Our target is the ribonuclease E inhibitor RraB, from Burkholderiaceae.

Target sequence: MKSEDFQIKWLDQIDEDRASAFVFPEEHAHLKAQYDLADLASTALMLEHAKNAGDLPERLRRIRHVTYFTSERMSRKFVKNLASNGFIDVEVMKFIGEPLWRVDFFRVGNATLPNMAHWDCITKKMAEKAGGEYDGCEFPIMTTDVPDELLQPERDCPSYSIAAPPWIVQTENDNRSTRLHALHNA

Starting minibinder: MLELDPDADAALLVRRRRADGEFEILLVQFFRDGSIKVKSPDGDIELTEDERRFAARQYEAMRRRRRRR

Co-folded model of the target and the binder:
């Protein structure tokens, strides 16, 4: 299929994605009143692709959410707000030479449309409230059950990664990020 | 169309934002020889060097978690 033919087909499908009820079973039709239709359709399409890759949507997995911020202050405010919603393994990456911070965080959950739509909406709103952008999510394809130990948090505190100027920035090797906070305050 | 290669050791489904503001969906497949193959609905995708390094770290984290049993 040529690129132009595919784009034309895709643009027509975008108009129909707002009414993607032809792929929504009746049990999910009520979600169209709760969420932005473009966001819901995007999530439903993601989950359809996961199913085609062999995913078992009811299986628990670690779901990664990705956000971006243009200042350290915004990213720190956002990280503080993550604490109470079951988010784990927070990762903060500063891009060298740019005023850009990426914050990744995980939540254990299934890949069903109600669950994914719910947390997609919450994480997007939290990021925007802190002045950042929600970039999306990712999760492993789950073709079998996994032991609970594969779902457990790796860290108690946020992990920070940056390129070091003259003073050395410690990574997740420490149990806590207290030393990183002290360096940032110095 | 985004079918999992039976030889893949692990796979991630990724939703990421395009330059035009729309989301795209990628199937990132990891193989035991260390290779990474990325599919989209529109065909195969070449990762940037930064994306490749980040994906490799994700795969190593998954393998490390498997060994902790």
């Amino acid at each position: 299929m040529k690129s132009e033919d595919f784009q034309i087909k895709w643009l027509d499908q975008i108009d129909e994605d707002r009414a993607s009820a032809f792929v929504f079973p009746e049990e999910h039709a009520h979600l169209k009143a709760q969420y932005d239709l473009a966001d819901l359709a995007s999530t439903a399409l993601m989950l359809e692709h996961a199913k085609n890759a062999g995913d078992l949507p009811e299986r628990l997995r670690r779901i990664r959410h990705v956000t971006y911020f243009t200042s350290e202050r915004m990213s720190r405010k956002f990280v503080k707000n993550l604490a109470s919603n079951g988010f784990i393994d927070v990762e903060v990456m500063k891009f060298i030479g740019e005023p850009l911070w990426r914050v990744d965080f995980f939540r254990v959950g299934n890949a069903t449309l109600p669950n994914m739509a719910h947390w997609d909406c919450i994480t997007k709103k939290m990021a925007e409230k802190a002045g950042g952008e929600y970039d999306g999510c990712e999760f492993p394809i789950m073709t079998t059950d996994v032991p609970d130990e594969l779902l457990q948090p790796e860290r108690d505190c946020p992990s920070y990664s940056i390129a070091a100027p003259p003073w050395i920035v410690q990574t997740e090797n420490d149990n806590r990020s207290t030393r990183l906070h002290a360096l940032h305050n110095a | 169309m985004l079918e999992l290669d039976p030889d893949a050791d692990a796979a991630l489904l990724v939703r990421r934002r395009r330059a035009d503001g729309e989301f795209e969906i990628l199937l990132v497949q990891f193989f035991r020889d260390g290779s990474i193959k990325v599919k989209s609905p529109d065909g195969d995708i070449e990762l940037t060097e930064d994306e490749r390094r980040f994906a490799a770290r994700q795969y190593e984290a998954m393998r490390r978690r498997r060994r902790r049993r």

Nothing here rests on binding measurements; every structure and every effect is a prediction.

We begin with two replacements in the binder, R15K and R69Q. R15, on the first strand, forms a salt bridge with target D120, hydrogen-bonds to T43 and rests against M46, while its backbone pairs with C137. R69, at the tail, only grazes target P147 and E149. According to the structural model, the pair increases binding, so it becomes our baseline. The binder settles a little differently. K15 keeps the arginine's interactions and adds contact with target S42 and C137, while Q69 lies against P147 and L150. Lysine may fit more snugly while supplying the same charge, but either replacement could be responsible.

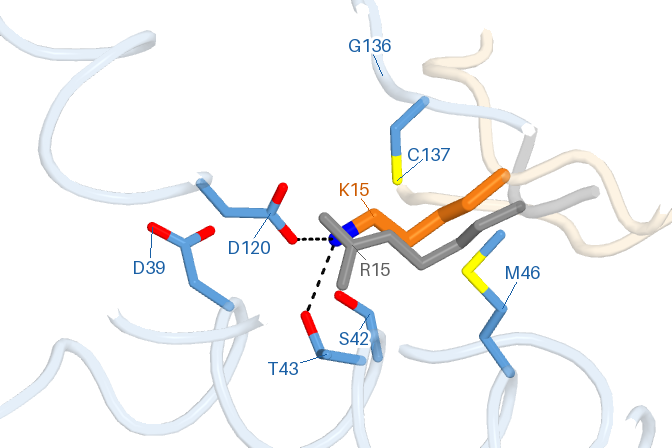
R15K, with the old side chain in gray, the new one in orange, and target residues including S42, T43, M46 and D120 in blue. The close-ups each come from a single predicted structure, whose polar contacts are dashed; some don't hold up in repeat predictions, and the text doesn't count them.

Next come M1L and K15S. The binder's M1 touches target N52, and K15 has the contacts we just saw. With these replacements, the predicted complex seems far more loosely bound. The model finds no arrangement it can trust, so we have no new contacts to read. Serine is short and uncharged, which makes loss of the D120 salt bridge a likely cause.

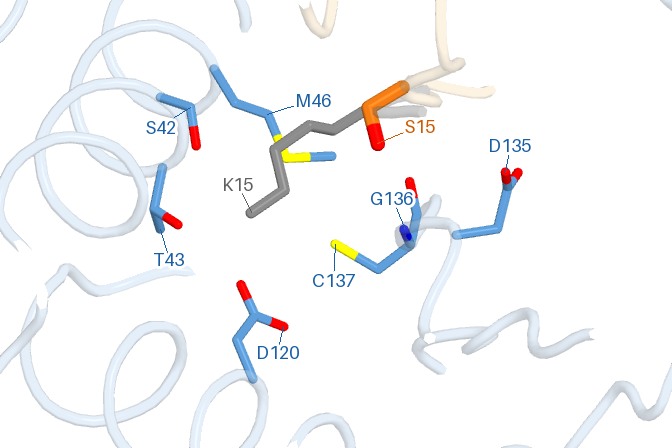
K15S, laid onto the baseline's pose, near target T43, M46 and D120.

Now take F23Q with R65F. F23, on the binder's second strand, leans on target S42. R65, on its helix, touches target R62 and L150 and forms a salt bridge with E154. Following this step, we expect the target to be bound much less well than by the baseline. The binder moves somewhat, Q23 hydrogen-bonds to S42, and F65 lies against E149 and L150. The salt bridge is gone, and the new contacts probably cannot make up for it.

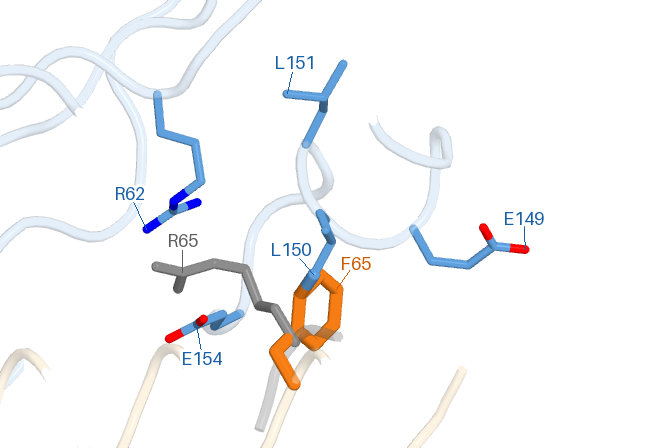
R65F beside target R62, E149, L150 and E154.

We turn to R16I and Q69F. The binder's R16 rests on target I168, and Q69 on P147 and L150. The computed binding call is a large loss. I16 only brushes target D135, and F69 moves to R155. The binder's helix gains contact with target Y160 but loses W167, I168 and M93, so the cost may lie in displacing that helix.

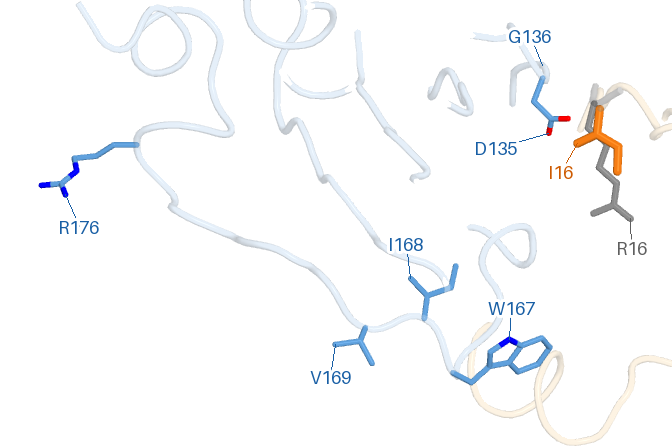
R16I among target D135, W167, I168 and V169.

The next step pairs K15L with R17M. K15 reaches target D120, while R17, further along the same strand, forms a salt bridge with target E133 and a backbone hydrogen bond with D135. According to the model, these replacements sharply decrease binding. No reliable placement emerges. Both trade a positive charge for a hydrophobic chain, which plausibly leaves two target acids without partners.

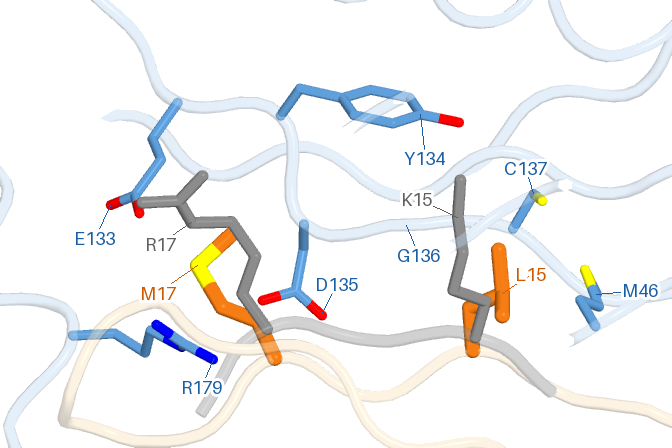
K15L and R17M, laid onto the baseline's pose, with target M46, E133, D135 and C137.

Consider L13I and S40T. The binder's L13 nestles among target M46, H49, A50 and F139, and pairs with the F139 backbone. S40 is in a loop with no lasting target contact. With this pair, the modelled complex seems more tightly bound, and we carry both forward. I13 keeps M46, F139 and the backbone bond, and exchanges H49 and A50 for I141. T40 stays off the interface. Isoleucine branches close to the backbone and favors strands, so it may steady the pairing, though we never see it tested alone.

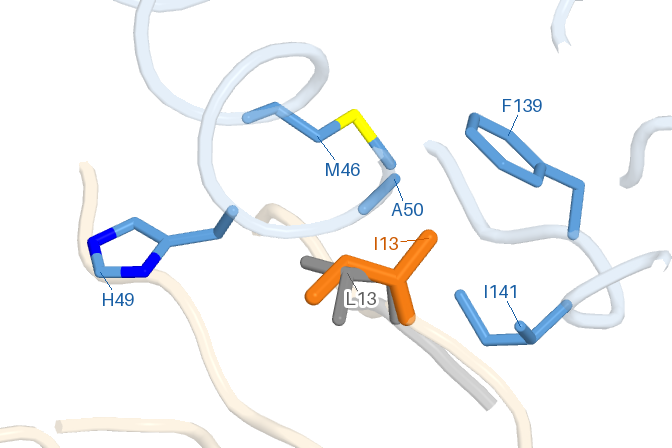
L13I with target M46, H49, A50, F139 and I141.

Now we try R17P and R68Q. Here R17 hydrogen-bonds to the backbone of target Y134, and its own backbone pairs with D135. R68, at the end of the binder's helix, has no regular partner. Following these replacements, the target is predicted to be bound far worse than by the baseline. P17 still touches D135 in a shifted complex, but both hydrogen bonds vanish, and Q68 finds no partner. Proline has no backbone NH to donate, so it probably interrupts the strand pairing.

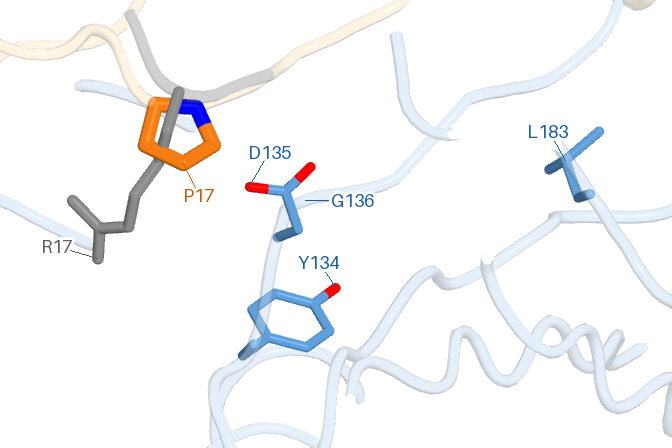
R17P next to target Y134, D135 and G136.

Then we have R17T with A19Q. R17 again starts out bonded to target Y134 and D135, and A19, in the following loop, touches target R179. The predicted call is essentially no change, and the baseline stays. After a small rearrangement, T17 keeps the backbone pairing and adds a hydrogen bond to the D135 backbone. Q19 meets target R176, and binder R16 gains a salt bridge with D135. Arginine therefore seems dispensable at 17, at least when the pairing survives and other contacts compensate.

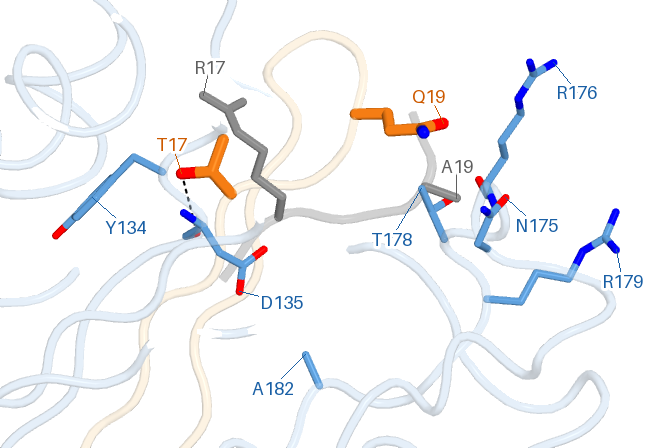
R17T and A19Q with target Y134, D135, R176 and R179.

Our next replacements are I13D and P41Y. I13 sits against target M46, F139 and I141, while the binder's P41 is away from the interface. According to the model, they greatly decrease binding. The binder docks in a different way, with the D13 backbone bonded to target V92 and Y41 still unengaged. Burying a negative charge among hydrophobic side chains is costly, which would explain why the original site is abandoned.

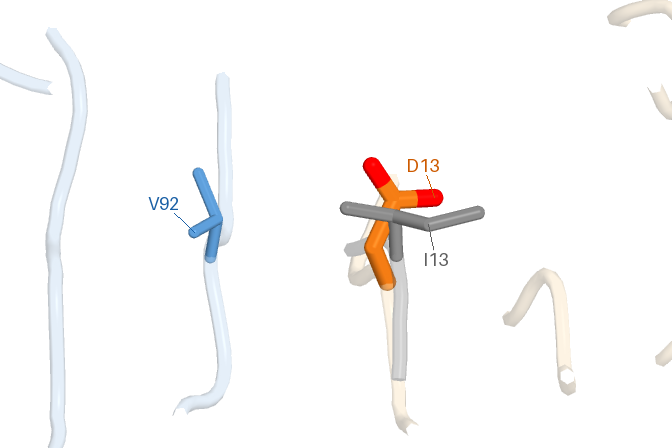
I13D near target V92, with the old binder laid onto the new pose.

Take L12F and E24A. The binder's L12 lies over target F139 and P140, and E24, on its second strand, has no stable target contact. With these, the predicted complex seems more loosely bound. F12 touches the same two residues, and A24 touches none. The binder slides, bringing its R16 to target E138 but also close to the positive R102. The larger ring may force that movement, though the contacts offer no clear explanation.

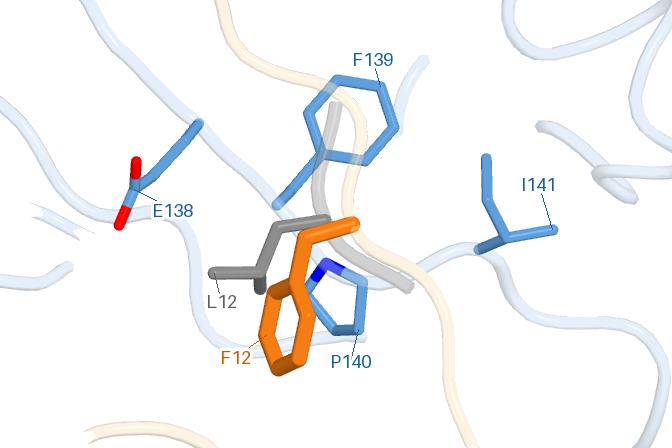
L12F over target E138, F139, P140 and I141.

Now for A11V and R17H, at opposite ends of the paired strand. A11 touches target I141 and bonds to its backbone, and R17 bonds to Y134 and D135. Following this step, we expect much weaker binding than the baseline's. The binder adopts another orientation altogether: V11 pairs with target K94 and touches I96, while H17 has no consistent partner. Perhaps valine crowds I141, or histidine fits poorly by D135; we cannot separate the two.

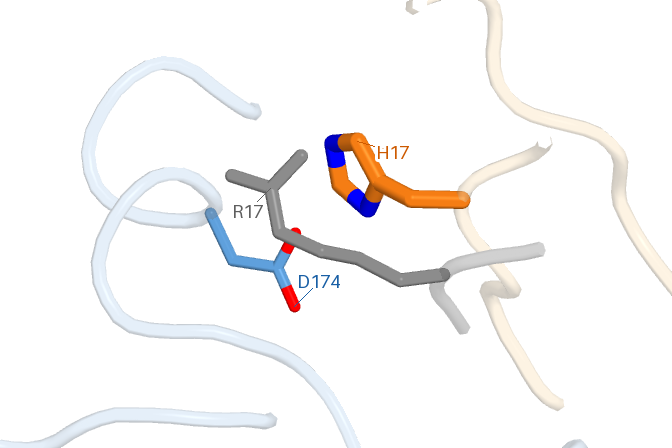
R17H with target D174, the old binder laid onto the new pose.

We move to M1N and K37R. In the current baseline, neither the binder's first residue nor K37, on its third strand, keeps any contact with the target. The computed call is a gain, and this design becomes the baseline. N1 just brushes target N52, and R37 remains off the interface. The contacts do not account for the improvement.

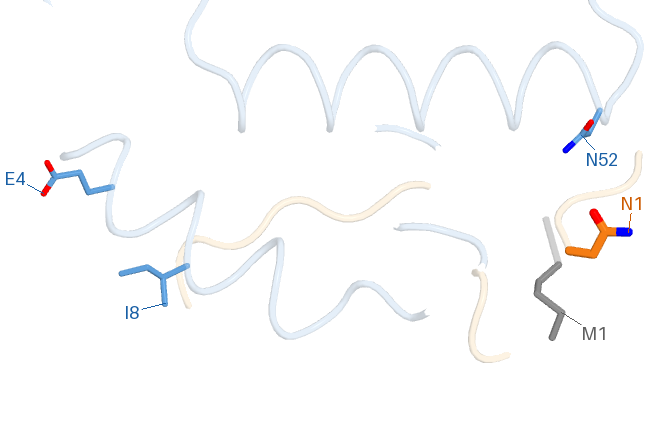
M1N near target E4, I8 and N52.

Next we pair K15Q with R18E. K15 hydrogen-bonds to target S42 and T43 and bridges to D120, and the backbone of R18 bonds to target R179. According to the model, the pair decreases binding. Q15 retains M46 and the C137 backbone bond but loses all three side-chain bonds, and E18 only skims target R176 and H181. Binder R17 also swaps target E133 for D39 as the complex adjusts. Again, a neutral residue at 15 seems a poor substitute for a positive one.

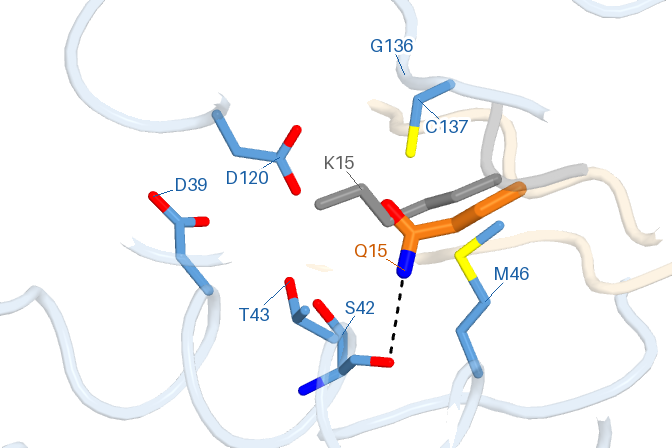
K15Q with target S42, T43, M46, D120 and C137.

Here are L12I and R17M. L12 rests on target P140. In this baseline, R17 has a salt bridge to target E133 along with its bonds to Y134 and D135. With both replacements, the modelled complex seems more loosely bound. I12 touches F139 and P140, and M17 keeps the D135 pairing but loses E133 and Y134. The binder also moves, breaking the backbone bond from its R65 to target L150. Unlike threonine, methionine offers no substitute hydrogen bond, which may contribute.

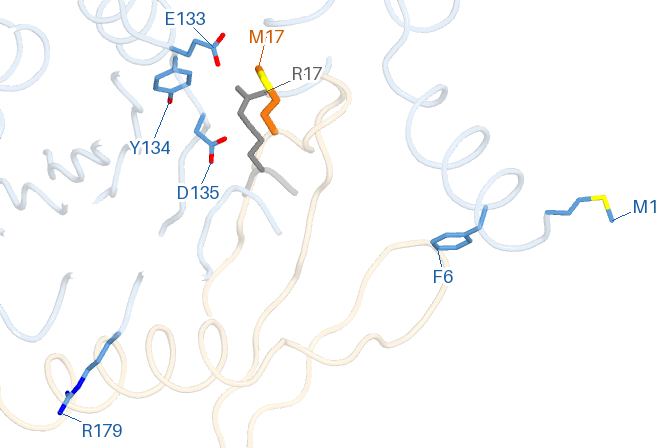
R17M beside target E133, Y134, D135 and R179.

Consider now L12M and R16D. L12 contacts target P140, while R16 is only just within reach of target D135 and V169. Following this step, the target should be bound far worse than by the baseline, as predicted. The model cannot place the binder with confidence. One possibility is that the new aspartate is repelled by target D135 and E138, though the methionine may share the blame.

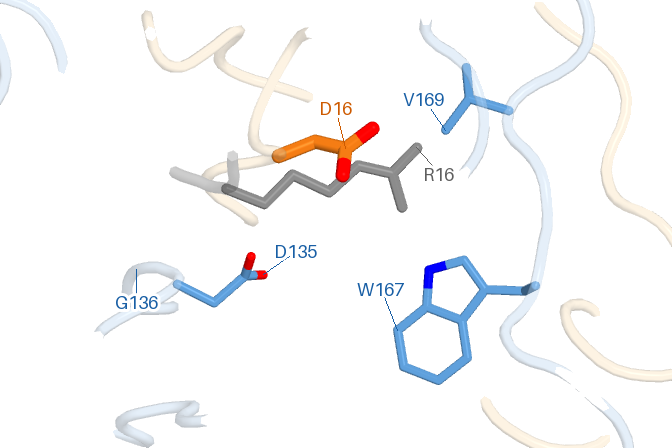
R16D, laid onto the baseline's pose, near target D135, W167 and V169.

Back on the binder's helix, we try R65S and R68M. R65 now forms salt bridges with both target E149 and E154, plus the backbone bond to L150, and R68 leans on L150. The predicted binding call is a heavy loss. The binder shifts, and neither new residue holds on to the target. This acidic loop has probably lost its anchor.

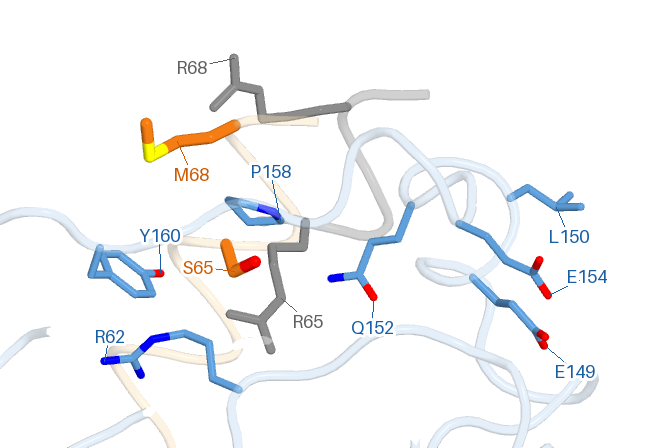
R65S and R68M with target R62, E149, L150 and E154.

Now take E22D and R65Y. E22, on the binder's second strand, makes no persistent target contact, and R65 bridges to target E149 and E154. According to the model, this pair strongly decreases binding. D22 stays unengaged. With the binder somewhat repositioned, Y65 lies against target R62, E149, L150 and E154, but makes neither the salt bridges nor the backbone bond. Taken with phenylalanine and serine, this suggests that filling the space is not enough without the charge.

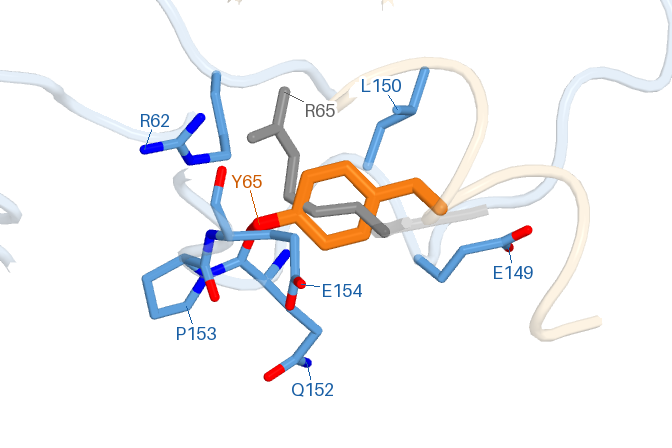
R65Y among target R62, E149, L150 and E154.

Then come A11E and I45N. A11 touches and pairs with target I141, and I45 lies in a binder loop clear of the target. With these replacements, the predicted complex seems much more loosely bound. E11 keeps both I141 interactions, and N45 makes no contact. Yet the binder shifts, losing the bonds from its K15 to target S42 and from its R65 to L150. Glutamate may sit badly beside a hydrophobic residue, or losing I45 may unsettle the binder's own fold.

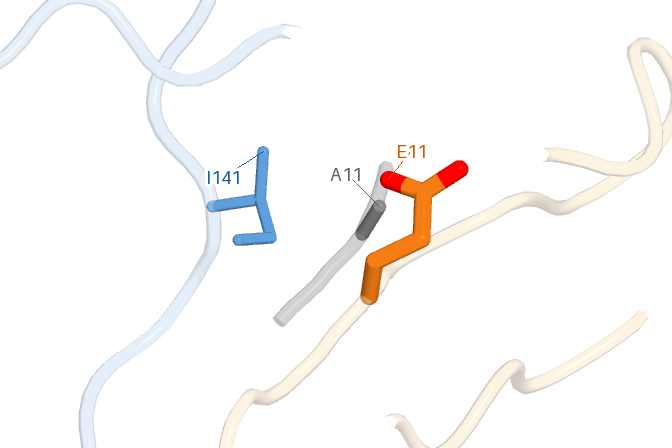
A11E beside target I141.

The best design overall is thus the baseline we reached with M1N and K37R, which also carries R15K, R69Q, L13I and S40T. It is predicted to bind far better than the starting design, with a confidently modelled interface.

Final sequence: NLELDPDADAALIVKRRRADGEFEILLVQFFRDGSIRVKTPDGDIELTEDERRFAARQYEAMRRRRRRQ

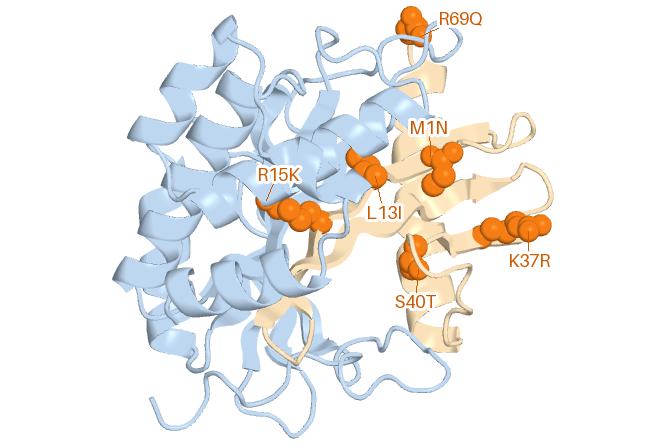
The whole final complex, with the target in pale blue, the binder in pale orange, and side chains that differ from the start as orange spheres.

So what does this target want? Our replacements always came in pairs, so we are reading patterns. The predictions favor a binder strand whose positions 11, 13, 15 and 17 pair with the backbone of target I141, F139, C137 and D135. Along it, they favor a small alanine at 11, leucine at 12 over P140, and a hydrophobic residue at 13, with isoleucine in the best design. Position 15 calls for a positive charge toward D120, and lysine also reaches S42 and T43. Position 17 does best with arginine or threonine, which offer both a backbone NH and a hydrogen-bonding side chain.

On the binder's helix, the predictions favor arginine at 65 for target E149 and E154, despite the like charge of R62 nearby. In support, binder F23 and I25 cover the target helix from S42 to H49, and binder E51 and F54 meet target W167. What the predictions tell us to avoid is a neutral residue at 15 or 65, an acid at 11, 13 or 16, and proline within the paired strand. More tentatively, they discourage enlarging 11 or giving up the leucine at 12 or the arginine at 16.